Engineer: A methionine sits amid this site on Bacillus glutaredoxin, with several side chains of a 63-residue minibinder gathered around it.

The target sequence is MMQRRKNKMIKITVFTKNNCNDCKRLNLMLDNFPSDVATLDVTYFNVEEPENAHFIQDYDLMAMPALRIENDDIIHGFQEGKVMTRLGV

The starting binder is QKSKIPVLDFKNAKSEADYKAAVKALEEAEKDGATEVEVIDEDGEVKVVFLKFVLKFLRFFLQ

The predicted pose of the binder on its target:
Amino acid sequence: MMQRRKNKMIKITVFTKNNCNDCKRLNLMLDNFPSDVATLDVTYFNVEEPENAHFIQDYDLMAMPALRIENDDIIHGFQEGKVMTRLGV
Amino acid sequence: QKSKIPVLDFKNAKSEADYKAAVKALEEAEKDGATEVEVIDEDGEVKVVFLKFVLKFLRFFLQ
Repeated sequence: MMQRRKNKMIKITVFTKNNCNDCKRLNLMLDNFPSDVATLDVTYFNVEEPENAHFIQDYDLMAMPALRIENDDIIHGFQEGKVMTRLGV
Repeated sequence: QKSKIPVLDFKNAKSEADYKAAVKALEEAEKDGATEVEVIDEDGEVKVVFLKFVLKFLRFFLQ
């Protein structure tokens, strides 16, 4: 990047399900995010695990994967354009 | 802004072929001196993003 500040940390919460190709794609995208832009602090919850099932109702999850970047609105489903614009600024 | 900033539109579903075409178009725009891309997200909202960042994402998705 032409101009950057000192290490910026972006907190991301991801909700996943089993047998989810788009969840794998999102995971790879986040794992390979260019670290010179920001450091991502990513937490994953698989909603098919009983301790996590409540997230579906609590966050009104409509599609998997779903993610929240910082305190923004939930992105439902793997929407590449939204992820790109939220992380590319 | 009416400059020649390339546009990447996610409002419609994208196939793998669409991503390949976008990479080629952005690479050509970069050769022509572009440094930024207008990205239209799935809701139709527009933000300007660095072209090199967008290319890195798109190339990664084609792996």

Analyst: Every structure and outcome here, and so everything said about binding, comes from computation rather than measurement.

Engineer: All the swaps are in the binder. What about arginine in place of Glu42? The glutamate lies against target Gln79, Gly81 and Lys82, and hydrogen-bonds to the target backbone from Glu80 to Lys82, despite the nearby negative charge of Glu80.

Analyst: That is predicted to be harmful, so the starting binder remains the current lead. The arginine has no reliable placement. Those backbone groups begin a helix, where exposed amide hydrogens probably suit a carboxylate.

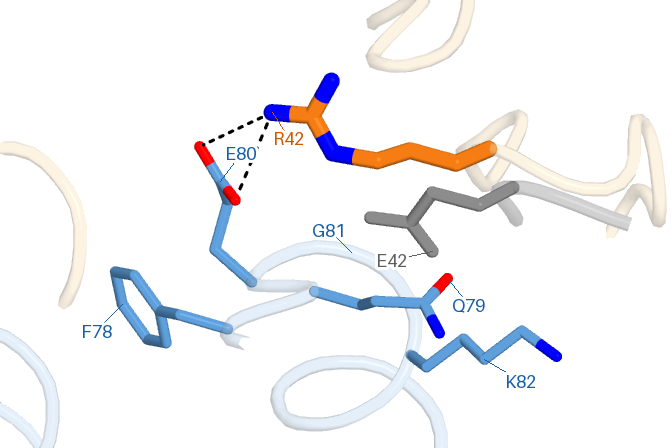
Arginine in place of Glu42 near target Phe78 to Lys82, with the old side chain gray, the new one orange and target residues blue. The close-ups each come from a single predicted structure, whose polar contacts are dashed; the description keeps to bonds found in a majority of the models.

Engineer: And serine in place of Phe10, with lysine in place of Glu42? The phenylalanine rests on target Glu80, Gly81 and Met84.

Analyst: This design comes out far behind in the prediction, with its pose uncertain. Losing either the ring or the carboxylate could be responsible.

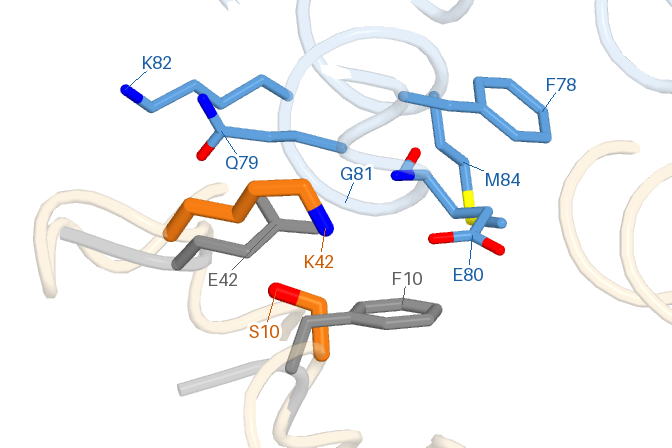
Serine in place of Phe10 and lysine in place of Glu42, overlaid on the earlier pose near target Glu80, Gly81 and Met84.

Engineer: How does histidine in place of Glu42 fare against that stretch of target backbone?

Analyst: It is expected to reduce affinity, and no dependable pose emerges. Histidine can accept a hydrogen bond, but probably cannot serve several amides at once.

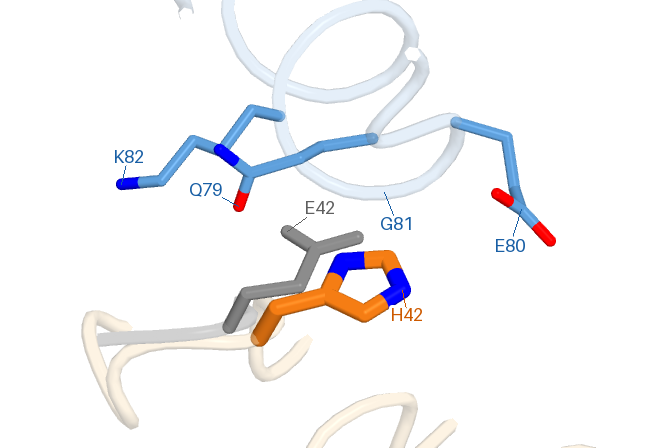
Histidine in place of Glu42, beside target Gln79 to Lys82.

Engineer: What about glutamine in place of Tyr19, which hydrogen-bonds to target Glu80 from the binder's first helix?

Analyst: The swap is predicted to be neutral and is not kept. Glutamine makes the bond too, which may be enough in this design.

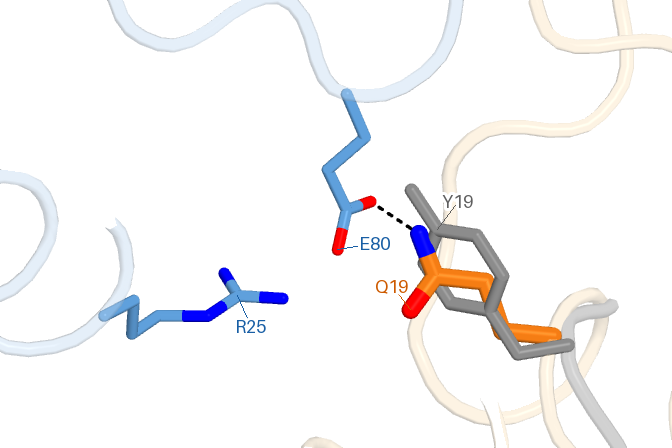
Glutamine in place of Tyr19, with target Arg25 and Glu80.

Engineer: And alanine in place of Glu42, the partner of those backbone amides?

Analyst: That is predicted to be strongly deleterious, and the pose is unresolved. Alanine removes any repulsion from target Glu80, but the lost hydrogen bonds presumably matter much more.

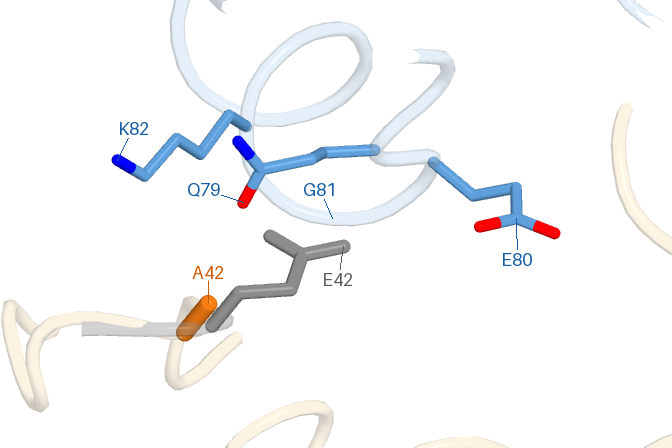
Alanine in place of Glu42, facing target Gln79 to Lys82.

Engineer: Glu42 also packs against target Gln79, Gly81 and Lys82. What happens with leucine in its place?

Analyst: Affinity is expected to fall sharply, again without a trustworthy pose. Leucine has roughly glutamate's size and no side-chain acceptor, which suggests that filling the space is insufficient.

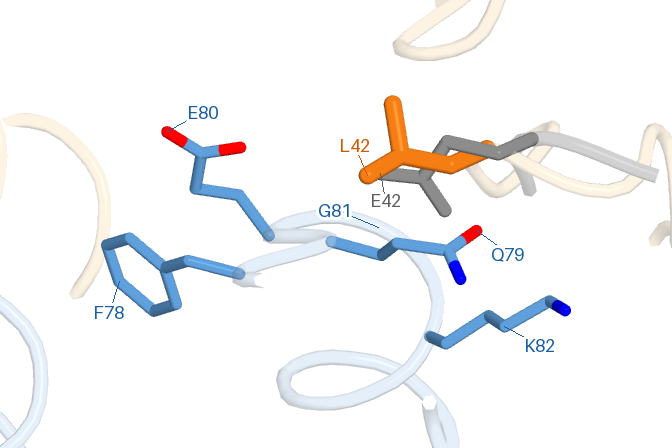
Leucine in place of Glu42, overlaid on the earlier pose beside target Phe78 to Lys82.

Engineer: What about leucine in place of Val49, on the binder's third strand? The valine touches target Thr85 and Gly88.

Analyst: It comes out ahead in the prediction and becomes the current lead. Leucine keeps both contacts and adds target Met84 and Val89, probably because it reaches farther over this nonpolar patch. Neighbors adjust too: binder Val39 gains contact with target Met84, while binder Phe53 loses it.

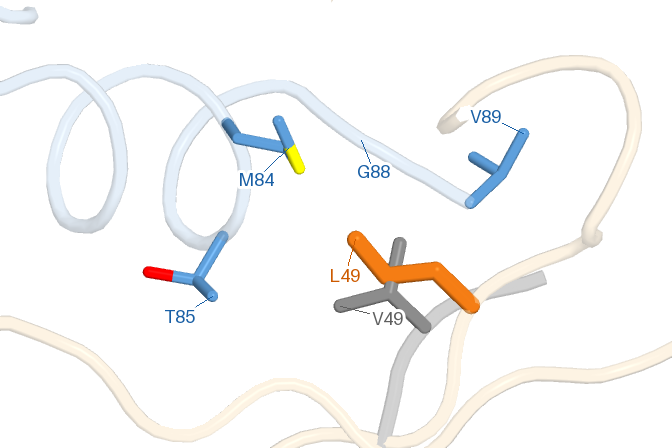
Leucine in place of Val49, among target Met84, Thr85, Gly88 and Val89.

Engineer: How about lysine in place of Phe50, with tyrosine in place of Phe53? Phe50 touches target Val89 and shares a backbone hydrogen bond with it. Phe53, on the second helix, meets target Phe33, Pro34 and Gly88.

Analyst: The pair is predicted to be beneficial, and both swaps join the current lead. The lysine makes no lasting target contact, while the tyrosine lies against target Pro34 and Val37 and hydrogen-bonds to Asp36. A hydroxyl may suit this partly polar loop, but neither swap can be credited alone.

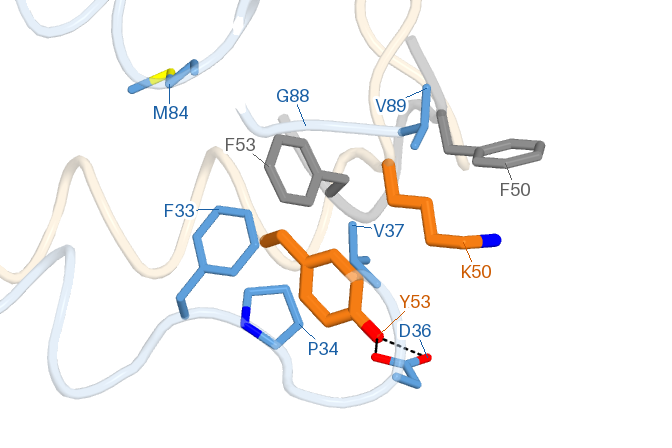
Lysine in place of Phe50 and tyrosine in place of Phe53, with target Pro34, Asp36, Val37 and Val89.

Engineer: And valine in place of Phe10, with leucine in place of Asp43? The ring covers target Glu80, Gly81 and Met84, and the aspartate forms a salt bridge with target Lys82.

Analyst: Together they are predicted to be very harmful, leaving no reliable pose. The cost could come from reduced packing, the missing charge pair, or both.

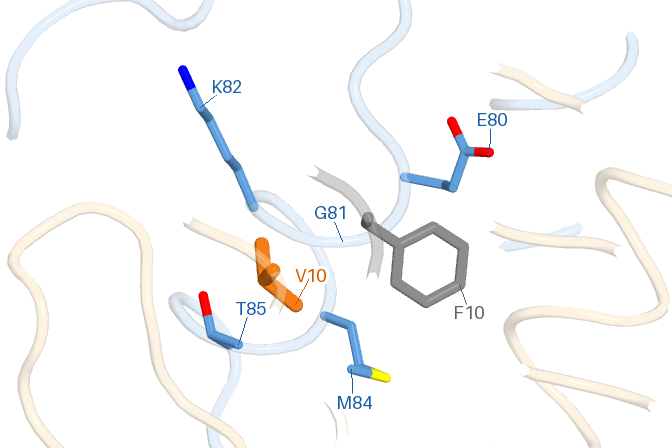
Valine in place of Phe10, near target Glu80, Gly81 and Met84.

Engineer: What does arginine in place of Phe10 do alone, on the patch that ring covers?

Analyst: It is expected to reduce affinity greatly. Arginine forms a salt bridge with target Glu80 and still touches Gly81, but both it and binder Phe61 lose target Met84. The charge pair apparently cannot repay the lost nonpolar packing.

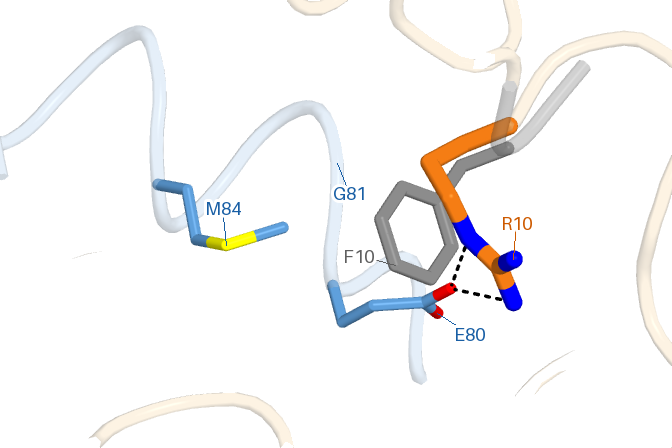
Arginine in place of Phe10, with target Glu80, Gly81 and Met84.

Engineer: What about tyrosine in place of Phe57? That ring sits among target Met29, Phe33, Pro34 and Met84.

Analyst: The design comes out behind in the prediction. Tyrosine keeps both methionines and reaches target Val89, but loses Phe33 and Pro34. Its hydroxyl may fit poorly in such greasy surroundings and displace the ring.

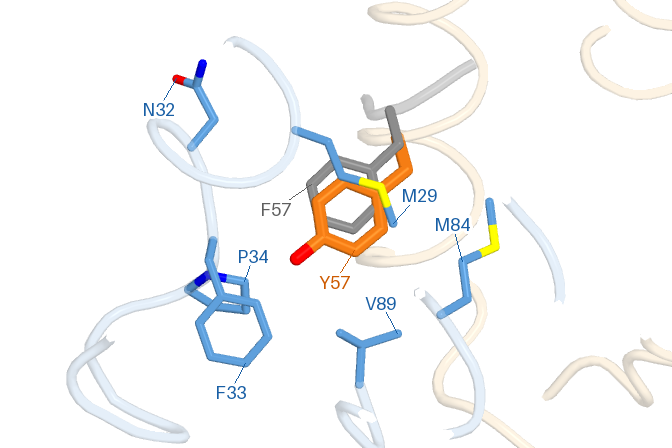
Tyrosine in place of Phe57, among target Met29, Phe33, Pro34, Met84 and Val89.

Engineer: How does glutamine in place of Tyr19 fare in the current lead? The tyrosine now packs against target Glu80 as well as hydrogen-bonding to it.

Analyst: Here it is predicted to be strongly deleterious. Glutamine only grazes target Glu80, whereas earlier it held the hydrogen bond. That difference may explain why the same swap fares so differently in two backgrounds.

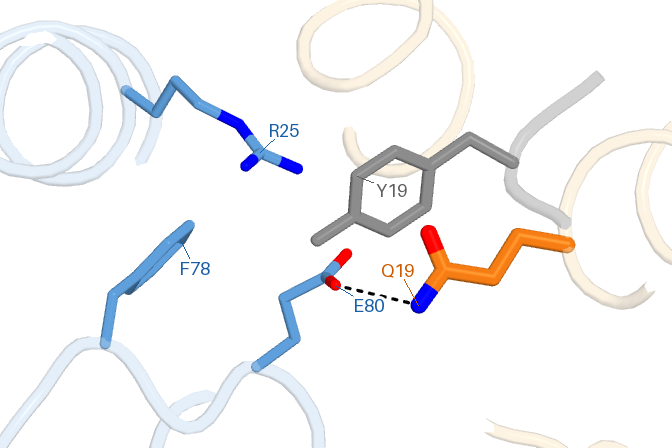
Glutamine in place of Tyr19, near target Arg25, Phe78 and Glu80.

Engineer: And methionine in place of Lys56, which just brushes target Asn32 from the second helix?

Analyst: That is expected to enhance affinity, and it enters the current lead. Methionine settles against target Pro34, whose nonpolar ring probably suits it better than it suits a charged lysine.

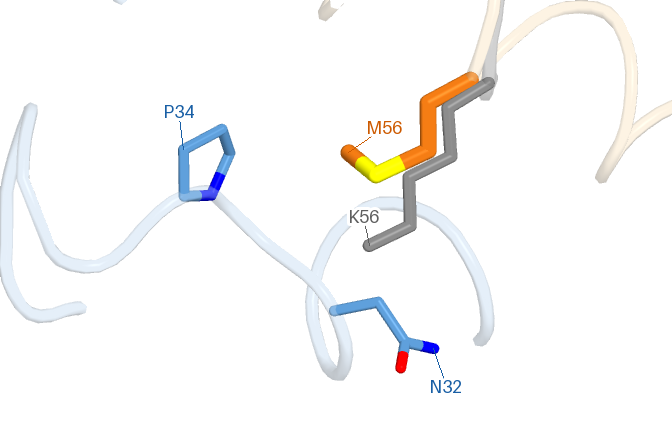
Methionine in place of Lys56, with target Asn32 and Pro34.

Engineer: What about tyrosine in place of Phe61? The phenylalanine touches target Arg25, Met29, Phe78, Glu80 and Met84, and its backbone hydrogen-bonds to that arginine.

Analyst: The swap is predicted to be harmful. Tyrosine retains target Arg25 and Phe78 but loses the other three, and binder Phe10 and Tyr19 lose some packing too. The added hydroxyl may disturb a closely fitted cluster.

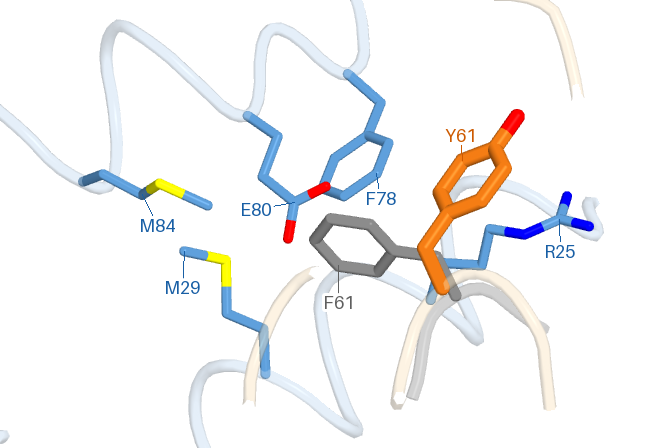
Tyrosine in place of Phe61, among target Arg25, Met29, Phe78, Glu80 and Met84.

Engineer: And glutamine in place of Met56, with methionine in place of Gln63? Met56 rests on target Pro34, while Gln63 hardly reaches target Leu28.

Analyst: In the prediction, this design falls far behind. The new glutamine trades the proline contact for a hydrogen bond to the backbone of target Asn32, and the new methionine finds no steady partner. Lost packing is a plausible cause, though the two effects cannot be separated.

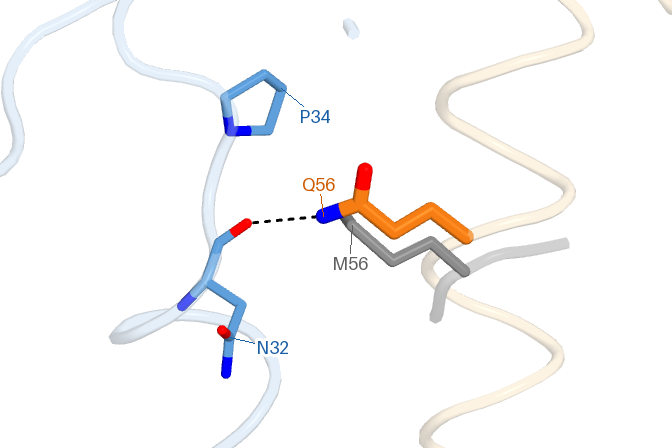
Glutamine in place of Met56, beside target Asn32 and Pro34.

Engineer: What about glutamate in place of Tyr19, with tyrosine in place of Glu42? Tyr19 now meets target Arg25 and Glu80, and Glu42 still holds the target backbone.

Analyst: A large loss of affinity is expected, and the pose is uncertain. The new glutamate may repel target Glu80, and tyrosine probably cannot reproduce the backbone bonds. Either could contribute.

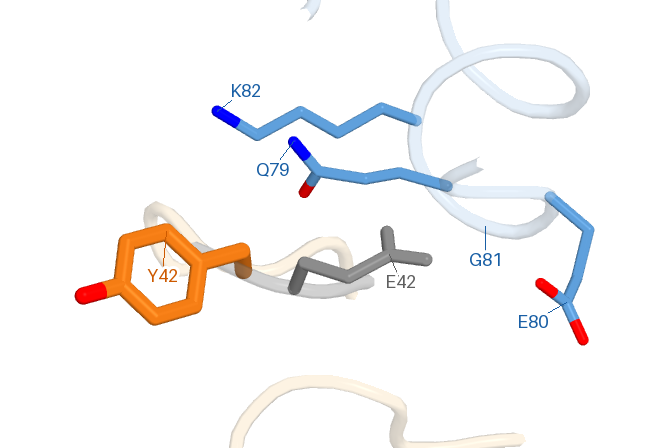
Tyrosine in place of Glu42, near target Gln79 to Lys82.

Engineer: And tryptophan in place of Asp43? That loop aspartate now forms salt bridges with target Lys82 and Arg86.

Analyst: It is predicted to be very harmful. Tryptophan touches target Lys82 and hydrogen-bonds to Gln79, but both salt bridges vanish, along with some packing elsewhere. This positive patch seems to favor a negative partner over bulk.

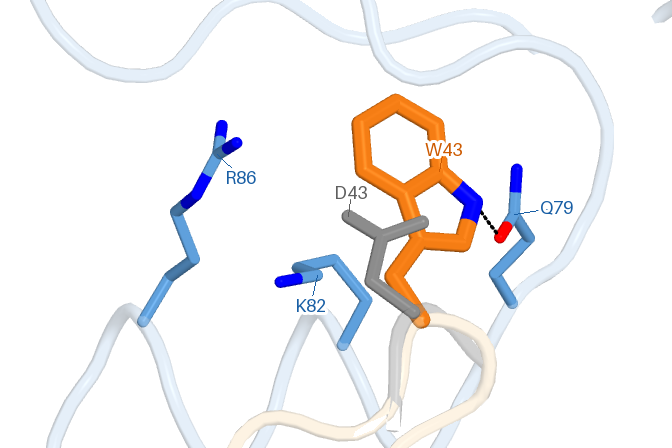
Tryptophan in place of Asp43, with target Gln79, Lys82 and Arg86.

Engineer: Which design stands highest overall?

Analyst: The one with leucine in place of Val49, lysine in place of Phe50, tyrosine in place of Phe53 and methionine in place of Lys56. It comes out far ahead of the start in the prediction, with a confidently modelled interface.

Its sequence is QKSKIPVLDFKNAKSEADYKAAVKALEEAEKDGATEVEVIDEDGEVKVLKLKYVLMFLRFFLQ

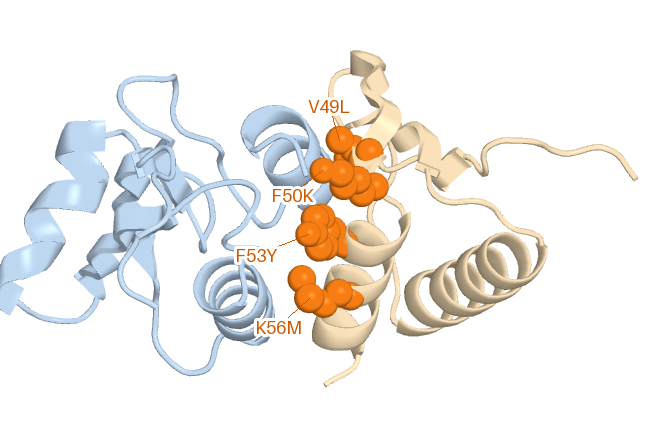
The whole final complex, with the target pale blue, the binder pale orange and side chains that differ from the start as orange spheres.

Engineer: So what does this target want from a binder?

Analyst: The predictions favor two acidic loop residues on the binder: Glu42 for the backbone at the start of the target helix, and Asp43 for target Lys82 and Arg86. They favor phenylalanines at binder positions 10, 57 and 61 around target Met84, with leucine at 49 extending that packing. Binder Tyr19 suits target Glu80, and binder Met56 suits target Pro34. Binder Tyr53 also lies by that proline, though it is supported only together with Lys50.

They argue against replacing binder Glu42 merely because a like charge is near, adding hydroxyls to the rings at 57 and 61, or giving up nonpolar packing for a single polar contact.